# Fitting a nanobody to a Chlamydiota UPF0235 protein

The target was the UPF0235 protein K1000chlam4_01067 from Chlamydiota, possibly one domain of it: MLRQTDQGIILSIKVIPKASQNKIVGWEEEFLKIRVAAPPDKGAANRELIRFLARELEIPQREVIILKGETSRKKEILLPTYIAQKIP

The starting binder was a 126-residue nanobody: QVQLQESGGGLVQAGGSLTLSCAVSGLSFNNSTMGWFRQAPGKEREFVAAIIVFLGLTYYTDSVKGRFTISRDNAKNTVFLQMNSLKPEDTAVYYCAASDKARVRLGGKLSGYKYWGQGTQVTVSS

In silico complex, binder last:
């Protein structure tokens, strides 16, 4: 689920670790499924997830924040409000 | 080899509706931003709408808000532009455009879109 708030955009994701490559798989119900090319170690998977999303969105890694589910496959990610920005 | 193929253009009376389609091949659709632009005779190509595909996050130029809706079908690698309440000033060639990355700053910038379709004519008569 993607939800806009005053603090930013909250994205609900489901992480699939131990993939051969990073890939946005698609939406399954309220979750965006993302394959992450990292070992099962949760710290490594989280770092790779942040790196991947930041690169795809061309935003700094520090602006991709795990709000909930740091140790869970189901996470809430905070993204900056400016990605919902209308025409510059 | 990225290919964008627009369809659905035509002649319609003012107040009418059309749905444009853009079939996409040769790029990772989920990791793309798709846009619609239009160019009226004697005018520069202007931004109409965009979607960051995997987020489903949409942007619109002010003159089409509330009348046009951009959407996508990930299974068919297709983006749509539903155009309602059409006006004669909406008459233009409509172009589908794509970036090979989901970029948050691509809203209205032509330079951010690497791939372009050939366009489809929309004509709105009074």
């Amino acid at each position: 689920m993607l939800r806009q708030t005053d603090q930013g955009i909250i994205l609900s994701i489901k992480v699939i670790p131990k993939a051969s490559q990073n890939k946005i798989v698609g939406w399954e119900e309220e979750f965006l499924k993302i394959r992450v090319a990292a070992p099962p170690d949760k710290g490594a998977a989280n770092r790779e997830l942040i790196r991947f999303l930041a690169r795809e969105l061309e935003i700094p890694q520090r602006e991709v924040i795990i709000l909930k589910g740091e140790t869970s496959r189901k996470k809430e990610i905070l993204l900056p409000t400016y990605i919902a920005q209308k025409i510059p | 080899q990225v290919q964008l193929q627009e369809s659905g253009g035509g002649l319609v009376q003012a107040g009418g509706s059309l749905t444009l389609s853009c079939a996409v091949s040769g790029l990772s659709f989920n990791n793309s931003t798709m846009g619609w632009f239009r160019q009226a005779p004697g005018k520069e190509r202007e931004f109409v709408a965009a979607i960051i595909v995997f987020l489903g996050l949409t942007y619109y130029t002010d003159s089409v808000k509330g009348r046009f809706t951009i959407s996508r079908d990930n299974a068919k690698n297709t983006v749509f532009l539903q155009m309602n309440s059409l006006k004669p000033e909406d008459t233009a060639v409509y172009y589908c455009a794509a970036s090979d990355k989901a970029r948050v700053r691509l809203g209205g910038k032509l330079s951010g879109y690497k791939y372009w379709g050939q366009g489809t004519q929309v004509t709105v008569s009074s």

The site combined target strands (including Leu2, Leu11 and Ile24 to Trp27), a helix end and adjoining loop (Arg55 to Glu58), and the C-terminal stretch (Ile83 to Pro88). Initially, the nanobody's CDR1 loop met target Ile24, CDR2 spanned the strands and C-terminal stretch, and CDR3 lay along the helix end.

Below, target residues are marked as such, and all others are the binder's. Numbering is sequential along each chain and follows no antibody scheme. All structures and binding changes came from computation, with nothing measured. Each trial mutated the best design so far, called the incumbent.

## Trial 1

Arginine went in place of both Lys101, which sat near the like-charged target Arg55, and Leu106, which had no lasting contact. The takeaway was that predicted binding improved, and both mutations were kept. Arg101 remained near target Arg55 but formed a salt bridge with target Glu58, while Arg106 only grazed target Pro88. Arginine's longer reach plausibly helped, though neither mutation was tested alone.

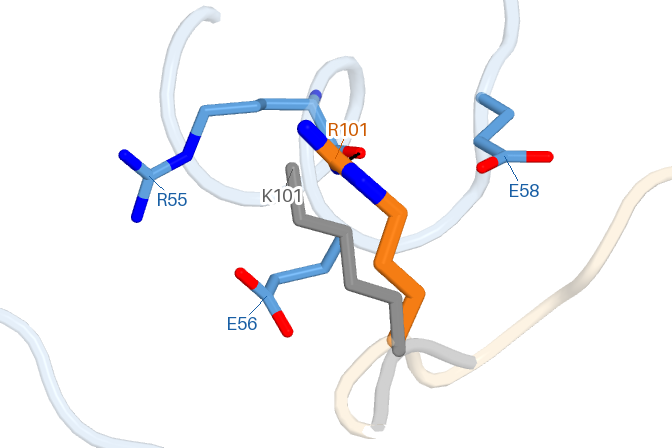
Arginine in place of Lys101 near target Arg55, Glu56 and Glu58, with the old side chain gray, the new one orange and target residues blue. Each close-up shows one of several predicted models, with close polar atoms joined by dashes; some don't hold up in repeat predictions, and the text doesn't count them.

## Trial 2

Glutamate went in place of Phe54, which nestled against target Ile24, Leu32 and Leu57, and tryptophan in place of Val104, which skimmed target Glu58. Relative to the incumbent, predicted binding was far worse. No reliable pose emerged. Burying a carboxylate among hydrocarbons was probably costly, although tryptophan's bulk may also have interfered.

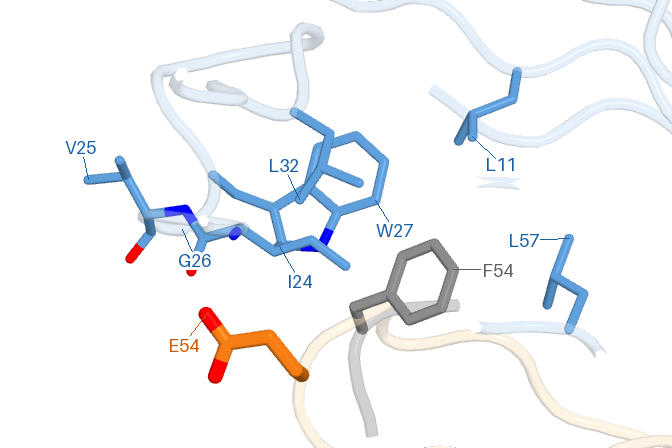
Glutamate in place of Phe54, with target Ile24, Trp27, Leu32 and Leu57.

## Trial 3

Leucine went in place of Ala102, which touched target Glu56, and aspartate in place of Arg103, which bonded to that residue's backbone and touched target Leu57 and Ile83. With these introduced, the modelled complex was about as tight, and the incumbent stayed. Leu102 met target Leu57, Asp103 made little contact, and Thr33 and Tyr59 reached target Pro88. Gains apparently offset losses.

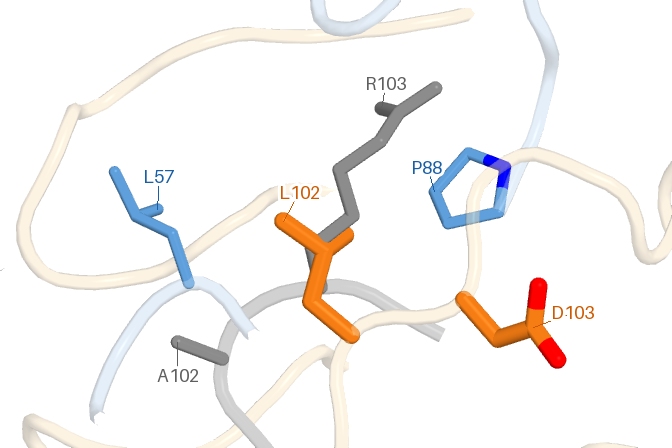
Aspartate in place of Arg103 and leucine in place of Ala102, with target Leu57 and Pro88 and the old binder overlaid on the new pose.

## Trial 4

Arginine went in place of binder Leu57, which rested on target Ile83 and Ala84, and asparagine in place of Gly107, which brushed target Ile87 and Pro88. The takeaway was a steep fall in predicted binding. The binder could not be placed confidently, perhaps because a charge had replaced a hydrophobic contact.

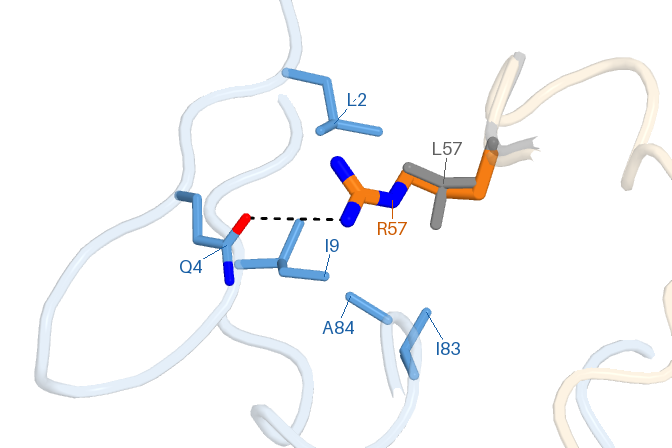
Arginine in place of binder Leu57, with target Ile9, Ile83 and Ala84.

## Trial 5

This trial put glutamine in place of Asn31, glycine in place of Arg105 and alanine in place of Gly107. The old residues had, respectively, touched target Ile24, bonded to target Glu58 and grazed the target's C-terminus. Relative to the incumbent, the variant was predicted to bind better and replaced it. Gln31 hydrogen-bonded to target Glu56 and the backbone of target Ile24, while Gly105 and Ala107 made little contact. Glutamine's extra methylene may have supplied the necessary reach, though its contribution was not isolated.

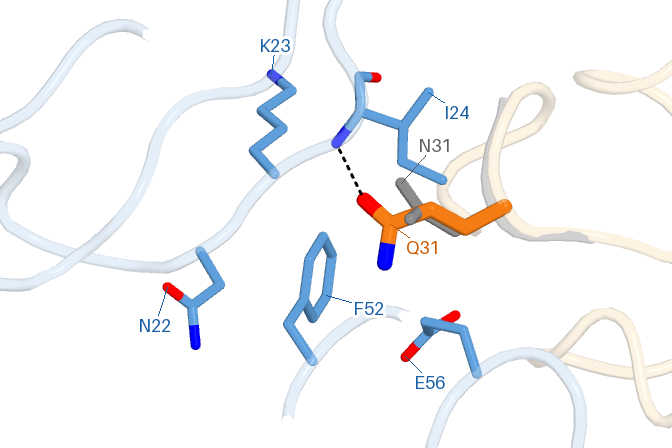
Glutamine in place of Asn31, with target Ile24, Phe52 and Glu56.

## Trial 6

Glutamate went in place of Leu55, which lay against target Leu2 and Leu11, and threonine in place of binder Leu57, which touched target Ile83. Glutamate also replaced Asp100, at the fringe of target Glu56. With these introduced, the predicted complex was far weaker and lacked a dependable pose. Making both leucines polar probably removed important hydrophobic packing.

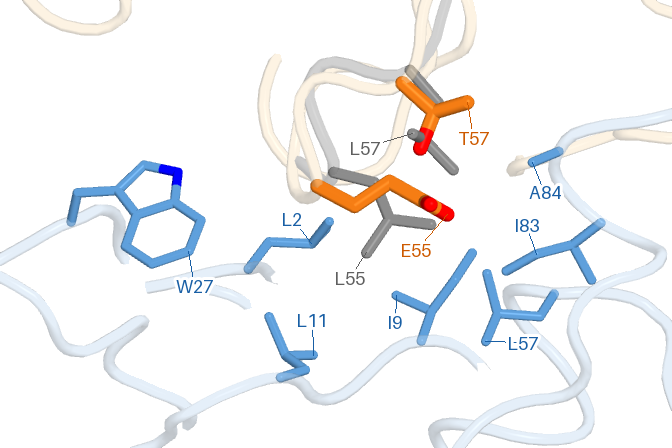
Glutamate in place of Leu55 and threonine in place of binder Leu57, with target Leu2, Leu11 and Ile83.

## Trial 7

Isoleucine went in place of Gln31, glycine in place of Tyr59 and glutamine in place of Arg101. Gln31 and Arg101 had held the bonds described above, while Tyr59 had bonded to the backbone of target Ile83 and covered target Lys86 and Ile87. The takeaway was much poorer predicted binding. The pose shifted and all three positions largely disengaged, so no single loss could be blamed.

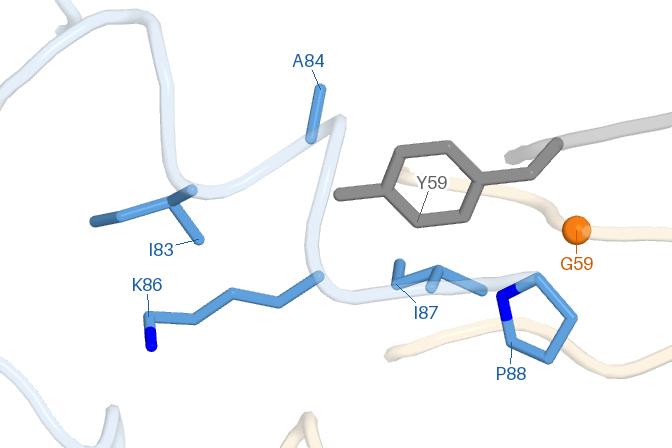
Glycine in place of Tyr59, with target Ile83, Lys86 and Ile87.

## Trial 8

Aspartate went in place of Asn30, which touched target Ile24 and bonded to the backbone of target Val25, and proline in place of Leu110, which had no regular partner. Relative to the incumbent, expected binding was far worse. Asp30 barely reached the strand, and Arg101, Arg103 and Val104 lost bonds to the target's backbone. Aspartate lacks asparagine's side-chain hydrogen-bond donor, and proline may have distorted CDR3.

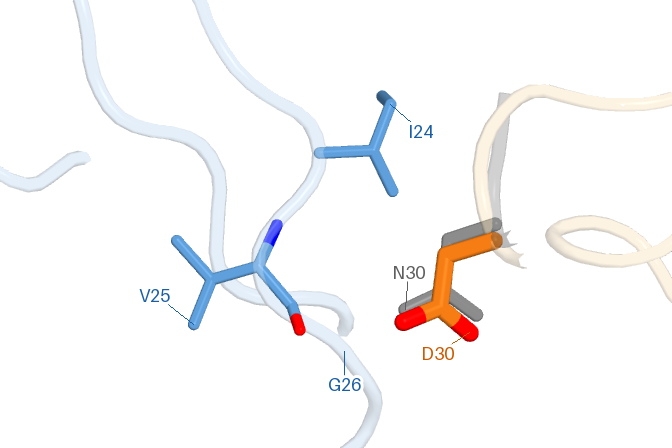
Aspartate in place of Asn30, with target Ile24, Val25 and Gly26.

## Trial 9

Asparagine went in place of binder Leu57, which contacted target Ile83, and arginine in place of Gly108, which skimmed target Ile87. With these introduced, the modelled complex was much weaker. Asn57 bonded to the backbone of target Ile83, but Tyr59 and Lys109 lost packing at the target's C-terminus. A hydrogen bond seemed a poor exchange for hydrophobic contact.

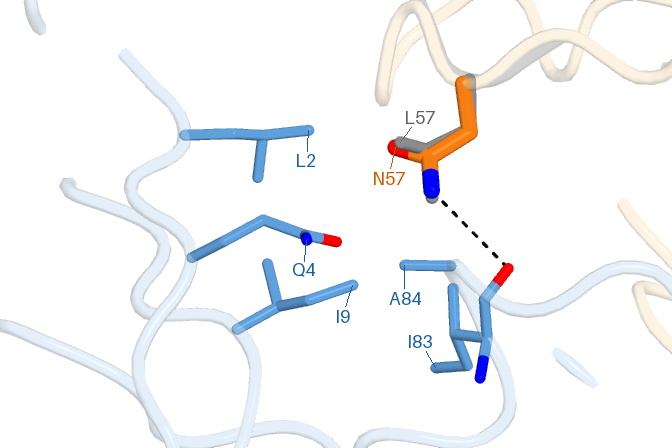
Asparagine in place of binder Leu57, with target Ile9, Ile83 and Ala84.

## Trial 10

This trial put tryptophan in place of Leu55, asparagine in place of Arg101 and valine in place of Ala102. Leu55 had touched target Leu2 and Leu11, while the others had gripped the target's helix end. The takeaway was a large drop in predicted binding. No trustworthy pose resulted. Crowding by the larger side chains and loss of Arg101's salt bridge were both plausible causes.

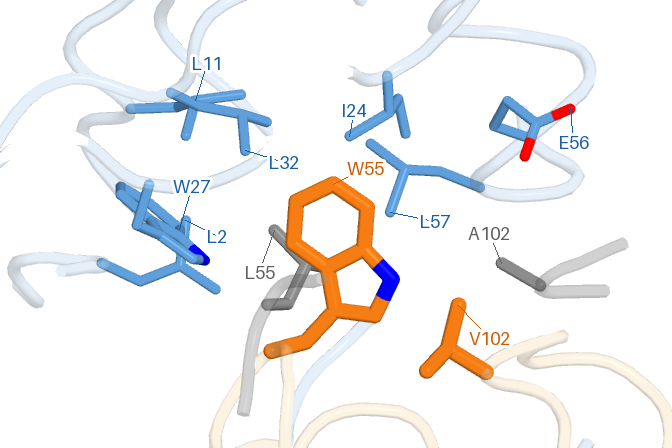
Tryptophan in place of Leu55 and valine in place of Ala102, with target Leu2, Leu11, Glu56 and Leu57.

## Trial 11

Phenylalanine went in place of both Arg101, partner to target Arg55, Glu56 and Glu58, and Gly108, which grazed target Ile87. Relative to the incumbent, computed binding was worse. Phe101 still leaned on target Glu56, and Phe108 covered target Ile87 and Pro88. The added packing apparently could not repay arginine's lost salt bridge and hydrogen bond.

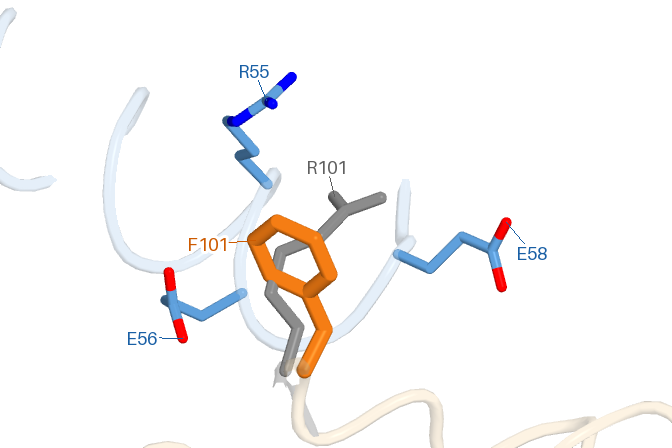
Phenylalanine in place of Arg101, with target Arg55, Glu56 and Glu58.

## Trial 12

Serine went in place of Asn30 and Ala102, and alanine in place of Arg101. These had bonded to the backbones of target Val25, Glu56 and Arg55, respectively. With the mutations introduced, the predicted complex was far weaker. Ser30 bonded to target Ile24 and Ser102 kept its backbone bond, but Ala101 lost contact, and Arg103 and Val104 lost their backbone bonds. Arg101 may have been steadying its neighbours.

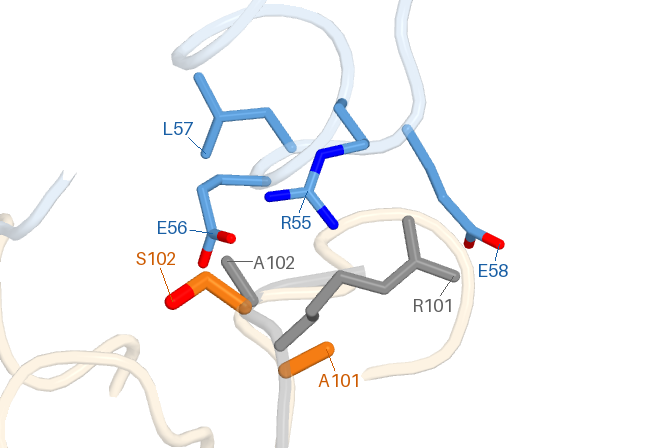
Alanine in place of Arg101 and serine in place of Ala102, with target Arg55 to Glu58.

## Trial 13

Three starting residues returned: lysine in place of Arg101, arginine in place of Gly105 and leucine in place of Arg106. Both outgoing arginines had formed salt bridges with target Glu58, while Gly105 had brushed target Pro88. The takeaway was that predicted binding deteriorated. Arg105 bonded to target Tyr82 and Asp62 paired with target Lys86, but the bridges to target Glu58 vanished, as did the backbone bonds of Arg103 and Val104. Positive charge alone seemed insufficient at position 101.

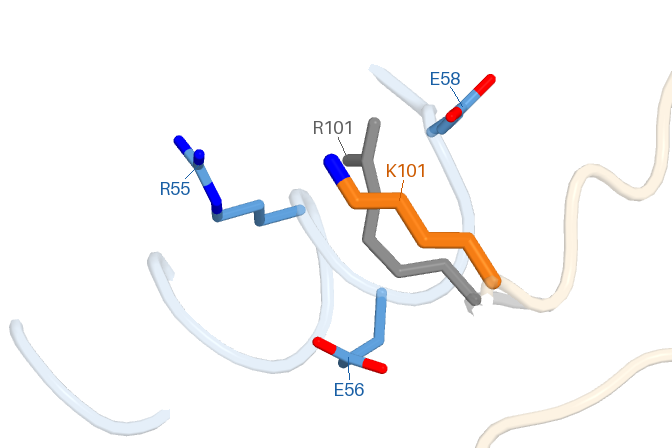
Lysine in place of Arg101, with target Arg55, Glu56 and Glu58.

## Trial 14

Arginine went in place of Leu55, which sat on target Leu2 and Leu11, and isoleucine in place of Val104, which engaged target Leu57 and Ile83. Relative to the incumbent, predicted binding was far worse. No convincing pose was found. As in trial 6, a charge at position 55 probably suited the nonpolar patch poorly.

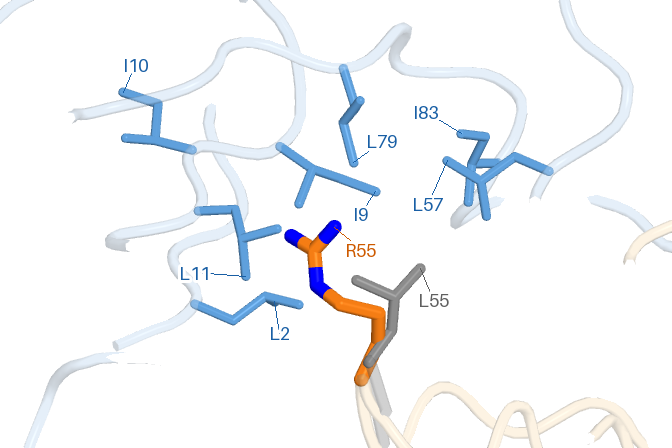
Arginine in place of Leu55, overlaid on the earlier design's pose, with target Leu2, Ile9 and Leu11.

## Trial 15

Histidine went in place of Arg103, which bonded to the backbone of target Glu56 and touched target Glu58, and arginine in place of Lys109, which lay on target Pro88. With these introduced, the modelled complex was weaker. His103 hydrogen-bonded to target Glu58 without keeping the backbone bond, and packing loosened at positions 101, 102 and 109. These losses may have added up.

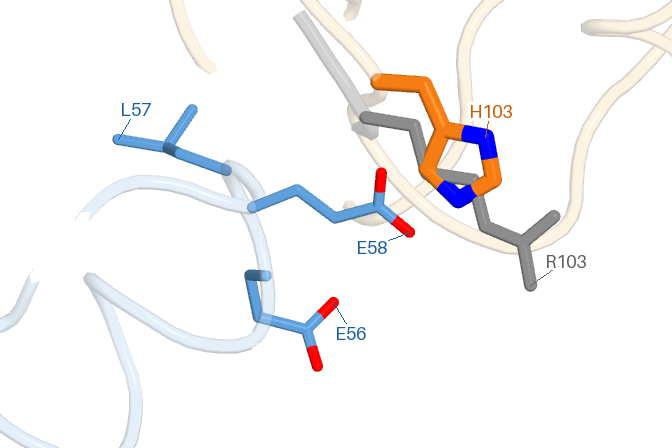
Histidine in place of Arg103, with target Glu56, Leu57 and Glu58.

## Trial 16

Arginine went in place of binder Leu57, which rested on target Ile83, and alanine in place of Gly108, which brushed target Ile87. The takeaway was sharply poorer predicted binding. Arg57 bonded to target Gln4 and touched target Ala84, but left target Ile83, and Val104 lost its backbone bond. Together with trials 4, 6 and 9, this suggested that binder position 57 needed a hydrophobic side chain.

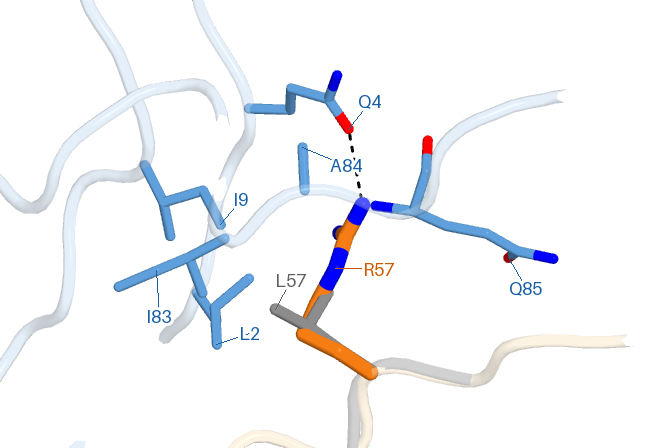
Arginine in place of binder Leu57, with target Gln4, Ile83 and Ala84.

## Trial 17

Aspartate went in place of both Ser99 and Lys114, CDR3 residues without lasting target contact. Relative to the incumbent, the variant was predicted to bind better, and both mutations were kept. Neither aspartate engaged the target. Framework Phe47 gained packing against target Pro88, while Ala102 and Lys109 lost some. The contacts did not explain the improvement.

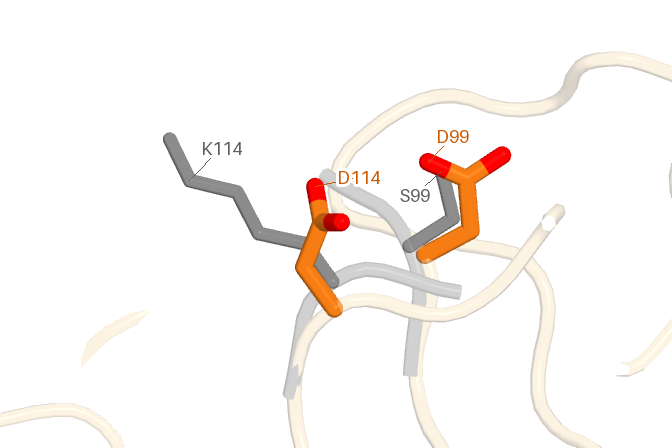
Aspartate in place of Ser99 and Lys114, with no target residue close enough to draw.

## Trial 18

Aspartate went in place of Asn30 and Gln31, which bonded to the backbones of target Val25 and Ile24, respectively. With these introduced, the computed complex was far weaker. Those bonds disappeared, Asp31 sat near target Glu56, and Ala102 and Arg103 lost their backbone bonds. Missing donors and repulsion between carboxylates were the likely causes.

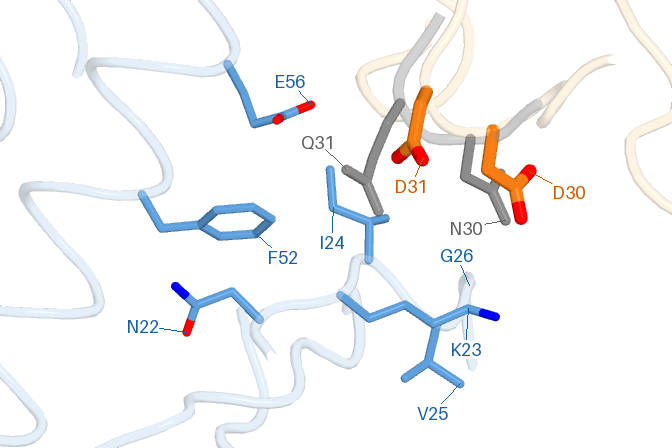
Aspartate in place of Asn30 and Gln31, with target Ile24, Val25 and Glu56.

## Trial 19

This trial put threonine in place of Ile52, glutamine in place of Phe54 and serine in place of Ala102. Ile52 had grazed target Leu57, Phe54 had sat among target Ile24, Leu32, Leu53 and Leu57, and Ala102 had bonded to target Glu56. The takeaway was far worse predicted binding. No reliable pose remained. As in trial 2, losing the aromatic ring was the likeliest cause.

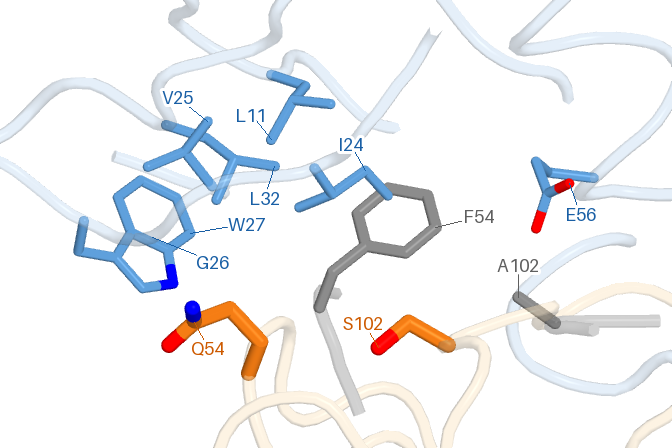
Glutamine in place of Phe54 and serine in place of Ala102, with target Ile24, Trp27, Leu32 and Glu56.

## What the target wanted

The best design combined the mutations of trials 1, 5 and 17, and was predicted to bind far better than the start, with a confidently modelled interface.

Its sequence was: QVQLQESGGGLVQAGGSLTLSCAVSGLSFNQSTMGWFRQAPGKEREFVAAIIVFLGLTYYTDSVKGRFTISRDNAKNTVFLQMNSLKPEDTAVYYCAADDRARVGRAGKLSGYDYWGQGTQVTVSS

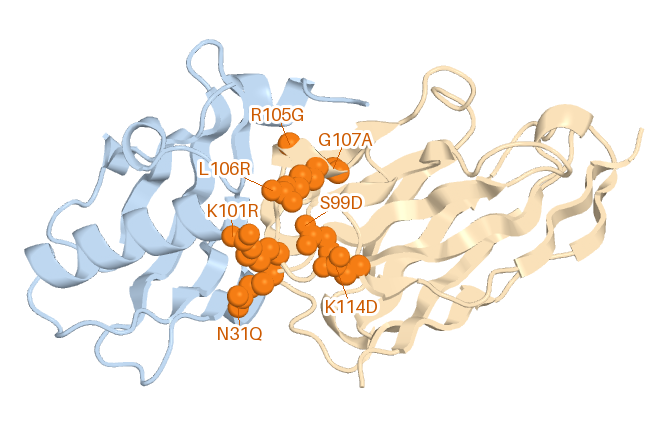
The final complex, with the target pale blue, the binder pale orange and side chains that differ from the start as orange spheres.

Mutations always came in groups, so preferences at single positions remained inferences. The predictions favored a hydrophobic CDR2: aromatic Phe54 among target Ile24, Leu32, Leu53 and Leu57, binder Leu55 on target Leu2 and Leu11, and binder Leu57 on target Ile9, Ile83 and Ala84. Tyr59 and framework Phe47 covered the target's C-terminal stretch.

Around that core, they favored amides at positions 30 and 31 to bond with the target's strand backbone, and arginines at 101 and 106 to pair with target Glu58. Binder residues 102 to 104 bonded backbone to backbone with target Glu56 and Leu57. The changes to avoid, by these predictions, were polar or charged side chains at binder positions 54, 55 and 57, acids at 30 and 31, and replacement of Arg101.